Interviewer: The target is bacterial dTTP/UTP pyrophosphatase: MENQLILASSSPRRQELLKQVKIPFTVRIPAVDESLNKTLDPHEKVAQLALLKGRHVMIENEKEVVLAADTIVAFQNRIFEKPENKEEAKEMITALSGKVHEVYTGVVIKSNQKERVFVEKTEVEFWQLHDEEINSYISSDEPYDKAGGYGIQSIGSMFVKGIKGDYYNVVGLPVSWVVRELQKFLVYPDF

The starting minibinder is: RMTEEEYEELSERNLKEYFKYQKENGGEITKEDFKEFLKQLDEEDREWFRKNSPGLYLDEDDQ

Predicted complex (target, then binder):
Amino acid sequence: MENQLILASSSPRRQELLKQVKIPFTVRIPAVDESLNKTLDPHEKVAQLALLKGRHVMIENEKEVVLAADTIVAFQNRIFEKPENKEEAKEMITALSGKVHEVYTGVVIKSNQKERVFVEKTEVEFWQLHDEEINSYISSDEPYDKAGGYGIQSIGSMFVKGIKGDYYNVVGLPVSWVVRELQKFLVYPDF
Amino acid sequence: RMTEEEYEELSERNLKEYFKYQKENGGEITKEDFKEFLKQLDEEDREWFRKNSPGLYLDEDDQ
């Protein structure tokens, strides 16, 4: 009596996190225009975007469960999206230097019977960064596919002084909470 | 015919109200709860959900 998880995300990081906890899944990418969401509140924005993504993935039979998520970086009520160029990446990382910022992930889990929405927040503190290390980082390929212009797992990990909250939330999915919610949808780790 | 800006406003409103309804119900909505939510909406808003709610929120197959 187990359901089949459909991950509504192309994020390699979310896929790796589900693999880490041994939850089987297949991927089904939502076709949605996220630019249509103009909400400024970070908590509401990630919830709304996760809901939108989840609703644009069709449940094809009664055993399918869809997991969708959205992650943003916020500081002082400003939402930090993916930088489009080096100048933007430098501005973002400089703004976060020596500060505590927030990472929000909104998660939607739905079946043909019910839908669950929740949001996790993690605080991330950066070291005070020198221009030289910022310039080196933005010259790599890493900033340009990540909210806030950095990733906590790879080169960008060297910026992080500490966190308060779920580390995996910063990666892209609050995986321990997700596992507990998925059990309510009859989706289990396979081990 | 709806302009892009009008559709953005409709989408934002419907998602915001649905998320509010989710929170009021403890962050979880059953199929029955969703039907009750839909009854409170005008036809424009209900139609938005029909287009953006695959299978799960409809009672019958439209084969």

All structures and outcomes here come from comparing computational predictions, and none is measured.

What happens in the first step, with Y18R and N52L in the binder?

Designer: The pair comes out far behind in the prediction. Binder Y18, in helix 1, lies against target L51, R55 and E115 and hydrogen-bonds to the latter two, while binder N52, in helix 3, touches target H56. The variant cannot be placed reliably, and the blame cannot be divided between its substitutions.

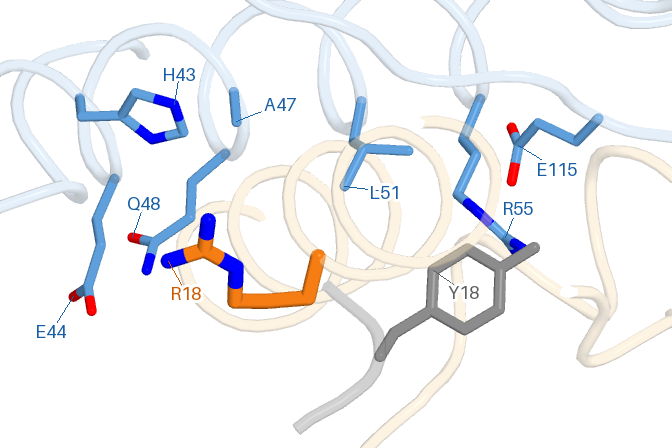
Y18R is overlaid on the earlier pose near target L51, R55 and E115, with the old side chain gray, the new one orange and target residues blue. These views use one predicted model apiece and draw its polar contacts as dashes; the description keeps to bonds found in a majority of the models.

Interviewer: And Y18L by itself?

Designer: Predicted binding is greatly reduced, with no dependable pose. Leucine is hydrophobic but has neither ring nor hydroxyl, so it probably cannot span target L51, R55 and E115 as tyrosine does.

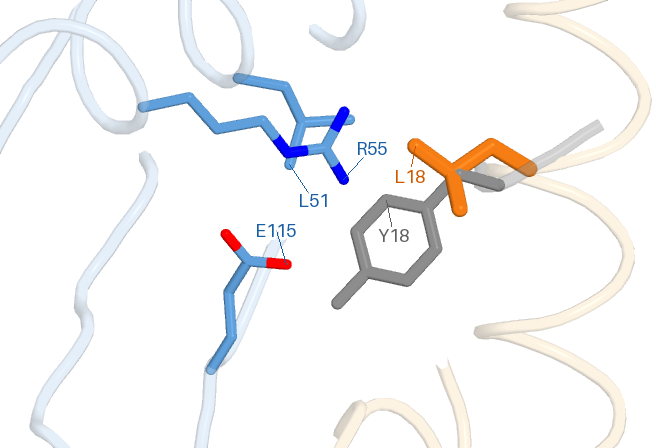
Y18L is shown with target L51, R55 and E115.

Interviewer: What about E8D with E28G?

Designer: The modelled interface deteriorates sharply, leaving the binder's placement uncertain. Binder E8, in helix 1, forms a salt bridge with target K38, as binder E28, in the strand, does with target K114. Aspartate has less reach, and glycine removes a side chain and may loosen the strand. Either could be responsible.

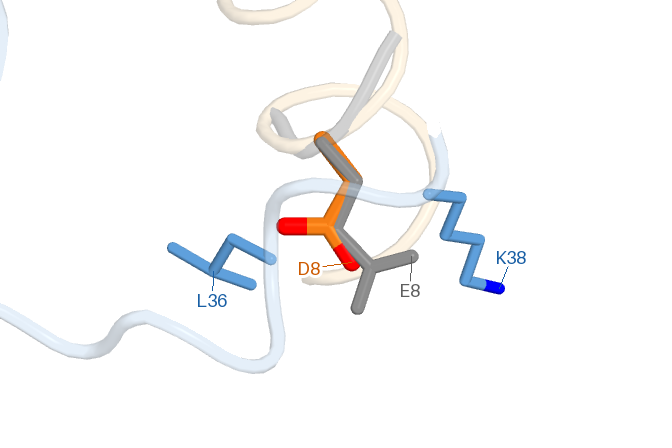
E8D is overlaid on the earlier pose beside target L36 and K38.

Interviewer: How do G27R and L56Y fare?

Designer: They fall far behind in the prediction, without a trustworthy pose. Both sit in binder loops: G27 makes backbone hydrogen bonds to target R116 and V117, while L56 only grazes target S111 and N112. Glycine may permit a backbone shape that arginine disfavors, though its effect is not isolated.

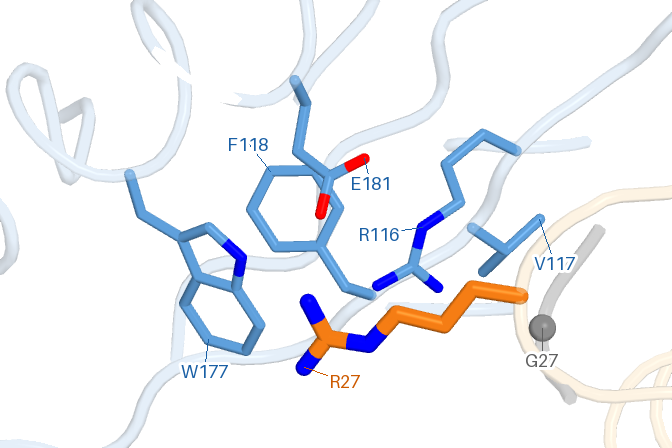
G27R is overlaid on the earlier pose near target R116, V117 and F118.

Interviewer: What do E8I and K31T do?

Designer: Predicted binding is improved, and this becomes the parent sequence, the baseline for further substitutions. Binder position 31, in helix 2, keeps its backbone pairing with target Q113, and threonine's hydroxyl adds hydrogen bonds to the backbone of target N112 and Q113. Binder I8 trades the salt bridge for packing against target K38 and L40. The pose also shifts, bringing binder E12 to target T39 and L40, so this step alone credits neither substitution.

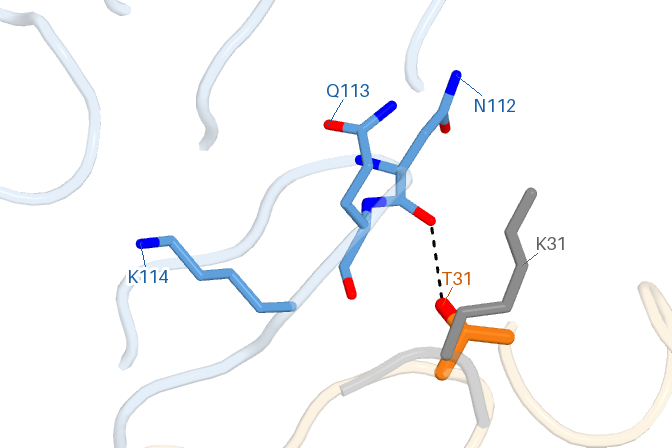
K31T is shown with target N112, Q113 and K114.

Interviewer: On that parent sequence, what does E12A do?

Designer: The modelled interface deteriorates. Binder E12, in helix 1, rests against target T39 and accepts hydrogen bonds from the backbone of target L40 and D41. Alanine's methyl cannot do that and merely brushes target E44, which likely explains the loss. Binder K16 also loses its contact with target E44.

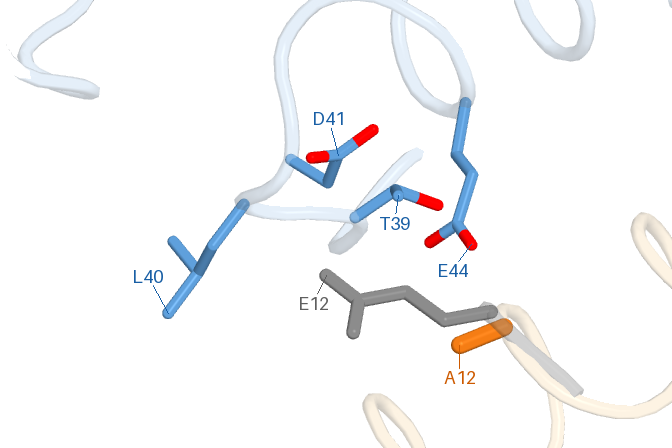
E12A is shown with target T39, L40, D41 and E44.

Interviewer: And Y18L in this background?

Designer: Again it comes out far behind in the prediction, with no reliable placement. Here binder Y18 has lost its packing but still hydrogen-bonds to target R55 and E115, suggesting that its polar tip matters.

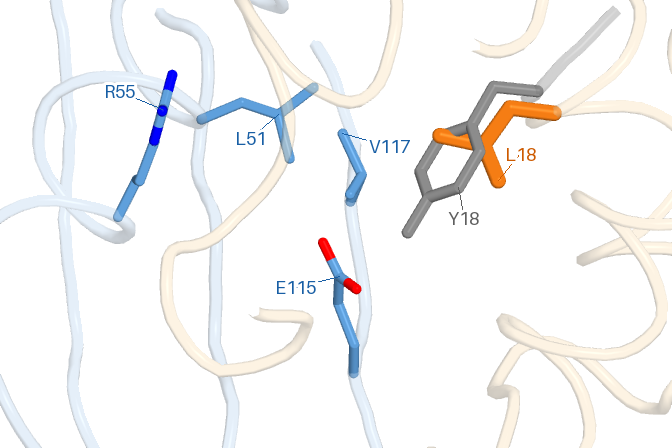
Y18L appears beside target L51, R55, E115 and V117.

Interviewer: What about reversing a charge with E12K?

Designer: Predicted binding is reduced. Lysine only skims target E44, and binder I8 loses its contact with target K38. Since alanine also falls behind, the likely shared cause is losing the carboxylate that engages the target backbone.

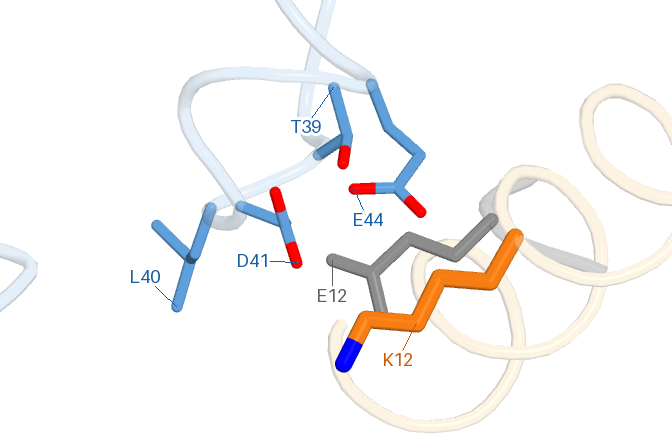
E12K is shown with target T39, L40, D41 and E44.

Interviewer: What happens with I8E, restoring the starting residue?

Designer: It comes out ahead in the prediction and becomes the parent sequence. Binder E8 hardly reaches target E34, so the gain may come from a shifted pose, in which binder E12, L15 and Y18 gain packing against target K38, L52 and R55, respectively. Only K31T now differs from the start, which isolates it as favorable.

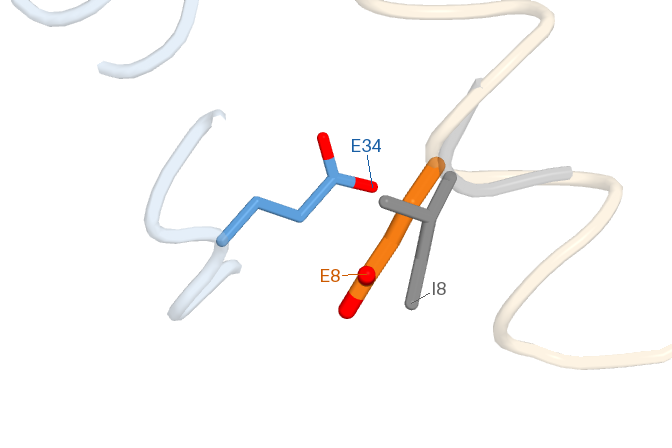
I8E is shown near target E34, with the old binder overlaid on the new pose.

Interviewer: And K39A?

Designer: The modelled interface deteriorates greatly. Neither lysine nor alanine at this helix 2 position touches the target consistently, so direct contacts do not explain it. Elsewhere, binder E12 loses its packing with target K38, and binder K23 its salt bridge with target E44.

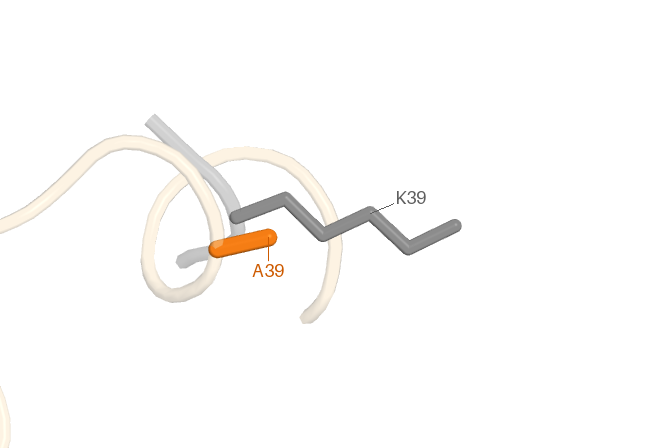
K39A is shown with no target residue close enough to draw.

Interviewer: How about K23E together with L56Q?

Designer: Predicted binding is much reduced. Binder position 23, in helix 1, switches its salt bridge from target E44 to R116, and binder position 56 moves from target I59 and N112 to M58. The pose shifts, and binder L15 and Y18 lose packing with target L52 and R55. Repulsion from target E44 may contribute, but neither substitution is tested alone.

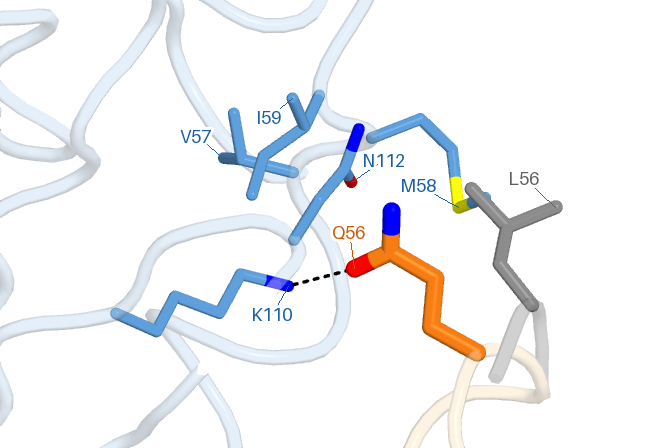
L56Q is shown near target M58, I59 and N112, with the old binder overlaid on the new pose.

Interviewer: What follows from K16R and G27R?

Designer: This variant lands far behind in the prediction and has no credible pose. Binder K16, in helix 1, has only a glancing contact with target Q48, whereas binder G27 hydrogen-bonds to the target strand. Both variants containing G27R lose their placement, which casts suspicion on it without isolating it.

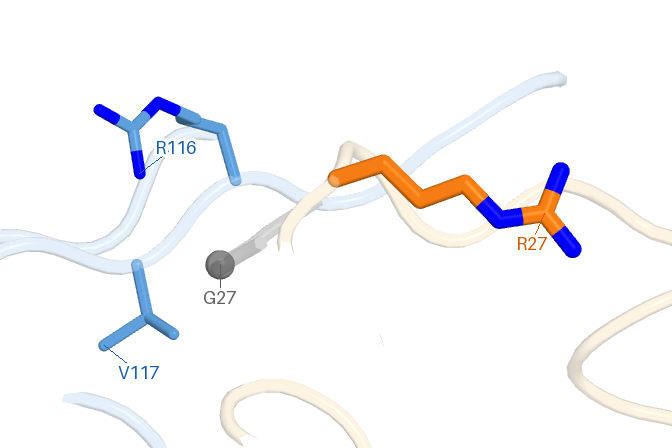
G27R is overlaid on the earlier pose beside target R116 and V117.

Interviewer: What does L15I do?

Designer: The modelled interface deteriorates markedly. Binder L15, in helix 1, nestles among target L36, Q48 and L52. Isoleucine instead meets target E44 and Q48 in a shifted pose, and binder Y18 loses packing with target R55 and E115. Isoleucine is the same size but branches nearer the backbone, so shape probably matters here.

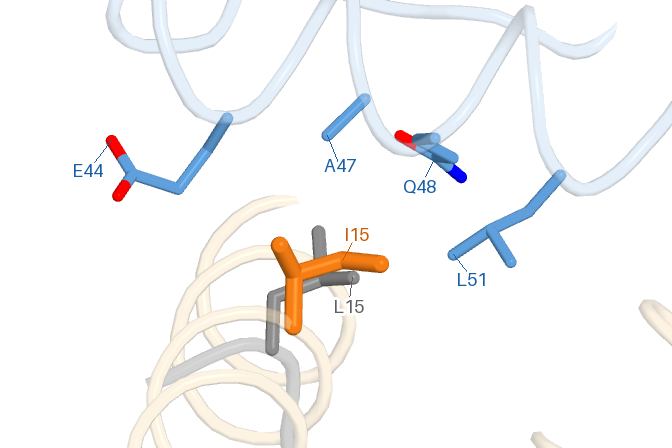
L15I is shown near target E44, Q48 and L51, with the old binder overlaid on the new pose.

Interviewer: And Y18L combined with Q22Y?

Designer: Predicted binding is reduced. Binder L18 scarcely reaches target L51 and R55. One helical turn along, binder Y22 extends glutamine's contact with target V117 to L51, E115 and R116, and hydrogen-bonds to target E115. It may partly replace the missing tyrosine, since Y18L alone costs more, although in different parent sequences.

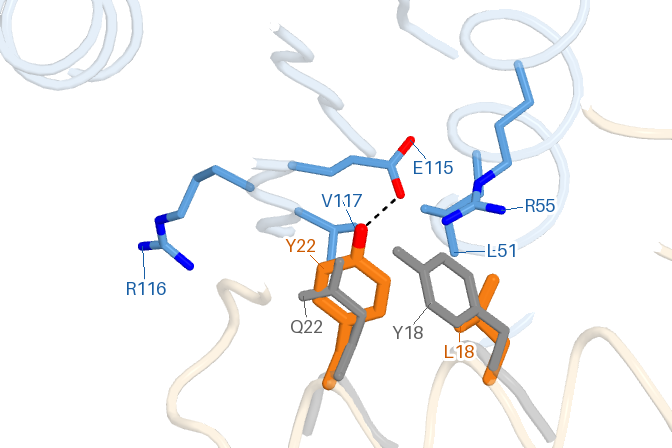
Q22Y and Y18L are shown with target L51, R55, E115, R116 and V117.

Interviewer: What about Q22I alone?

Designer: It comes out far ahead in the prediction and is carried forward as the parent sequence. Where glutamine leans only on target V117, isoleucine contacts both L51 and V117. A nonpolar side chain plausibly suits this hydrophobic patch between the target's helix and strand better than an amide does. Binder E28 and T31 also gain packing with target K114 and Q113, though binder Y18 loses its packing with target R55.

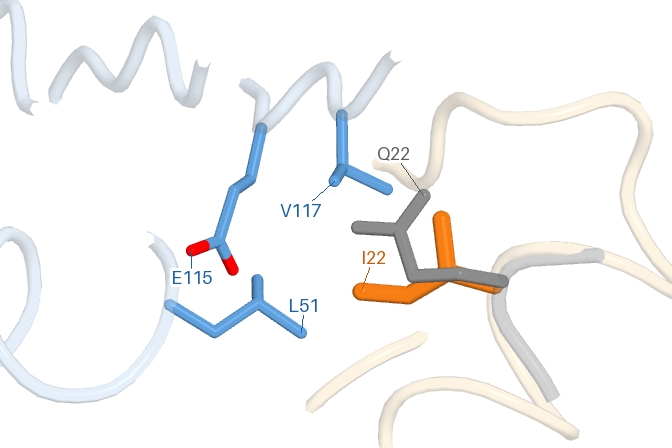
Q22I is shown with target L51, E115 and V117.

Interviewer: How does N52L fare on its own?

Designer: The modelled interface deteriorates. The binder's new leucine touches target L52, R55 and H56, but gives up asparagine's hydrogen bond to H56, and binder P54 loses contact with that histidine. The polar interaction seems worth more than the added packing.

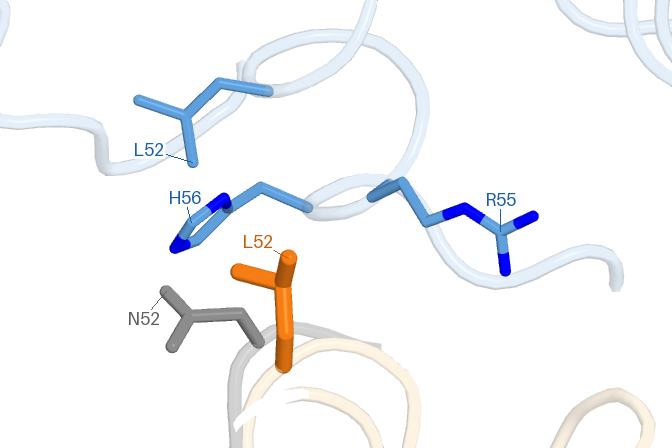
Binder N52L is shown with target L52, R55 and H56.

Interviewer: And S53I, in the adjoining loop?

Designer: That comes out behind in the prediction. Serine hydrogen-bonds to target R55, while isoleucine only rests against it. Binder N52 also loses its hydrogen bond to target H56, and binder W48 its contact with target L52. New contacts along binder helix 1 apparently do not compensate.

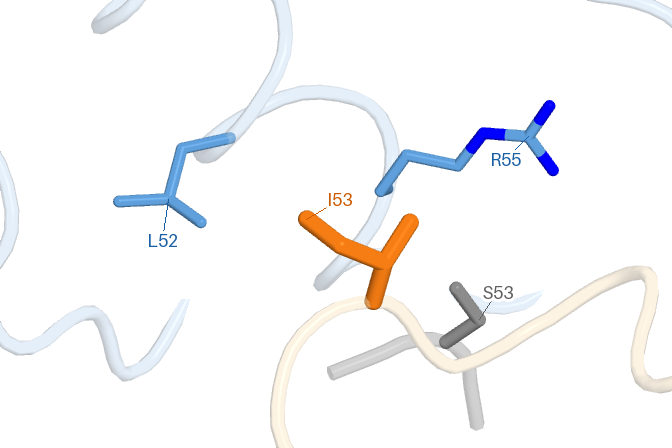
S53I is shown with target L52 and R55.

Interviewer: What about E5D with Y18F?

Designer: Predicted binding is reduced. Binder E5, in helix 1, forms a salt bridge with target K38 that the shorter aspartate does not keep. Binder F18 lies against target L51, R55 and E115 but lacks tyrosine's hydrogen bonds. Either loss could account for the result.

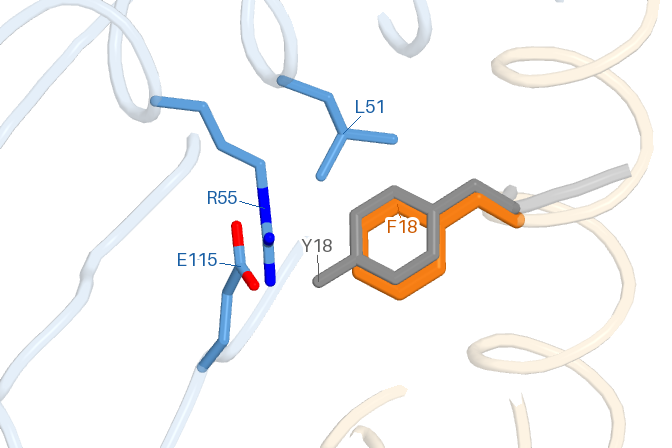
Y18F is shown with target L51, R55 and E115.

Interviewer: Which design is best overall?

Designer: The one carrying Q22I and K31T, which is far ahead of the start in the prediction and has a confidently modelled interface: RMTEEEYEELSERNLKEYFKYIKENGGEITTEDFKEFLKQLDEEDREWFRKNSPGLYLDEDDQ

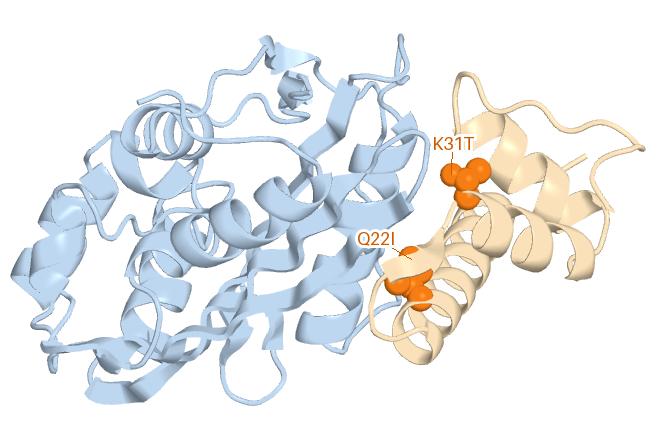
The whole final complex is shown with the target pale blue, the binder pale orange and side chains that differ from the start as orange spheres.

Interviewer: What does this target want from a binder?

Designer: The predictions favor a hydrophobic helix face with well-matched shapes. That means leucine at binder position 15 against target L36, Q48 and L52, and isoleucine at 22 against target L51 and V117. Binder F19 shares that patch, although it is never varied. At binder position 18 they favor tyrosine, whose ring covers target L51 while its hydroxyl reaches target R55 and E115.

Around this core, they favor polar side chains: binder T31 for the backbone of target N112 and Q113, binder E12 for the target loop around K38, and binder N52 and S53 for target H56 and R55. The modelled complex also pairs the backbone of binder G27 and I29 with the target strand, and matches binder E5, K23 and E28 with the opposite charges of target K38, E44 and K114, though no step isolates those contributions.

The predictions argue against isoleucine at binder position 15, leucine at 18, alanine or lysine at 12, and trading the hydrogen bonds at 52 or 53 for hydrophobic bulk. Arginine at 27 is suspect. They also favor keeping binder K39, even though it has no lasting contact with the target.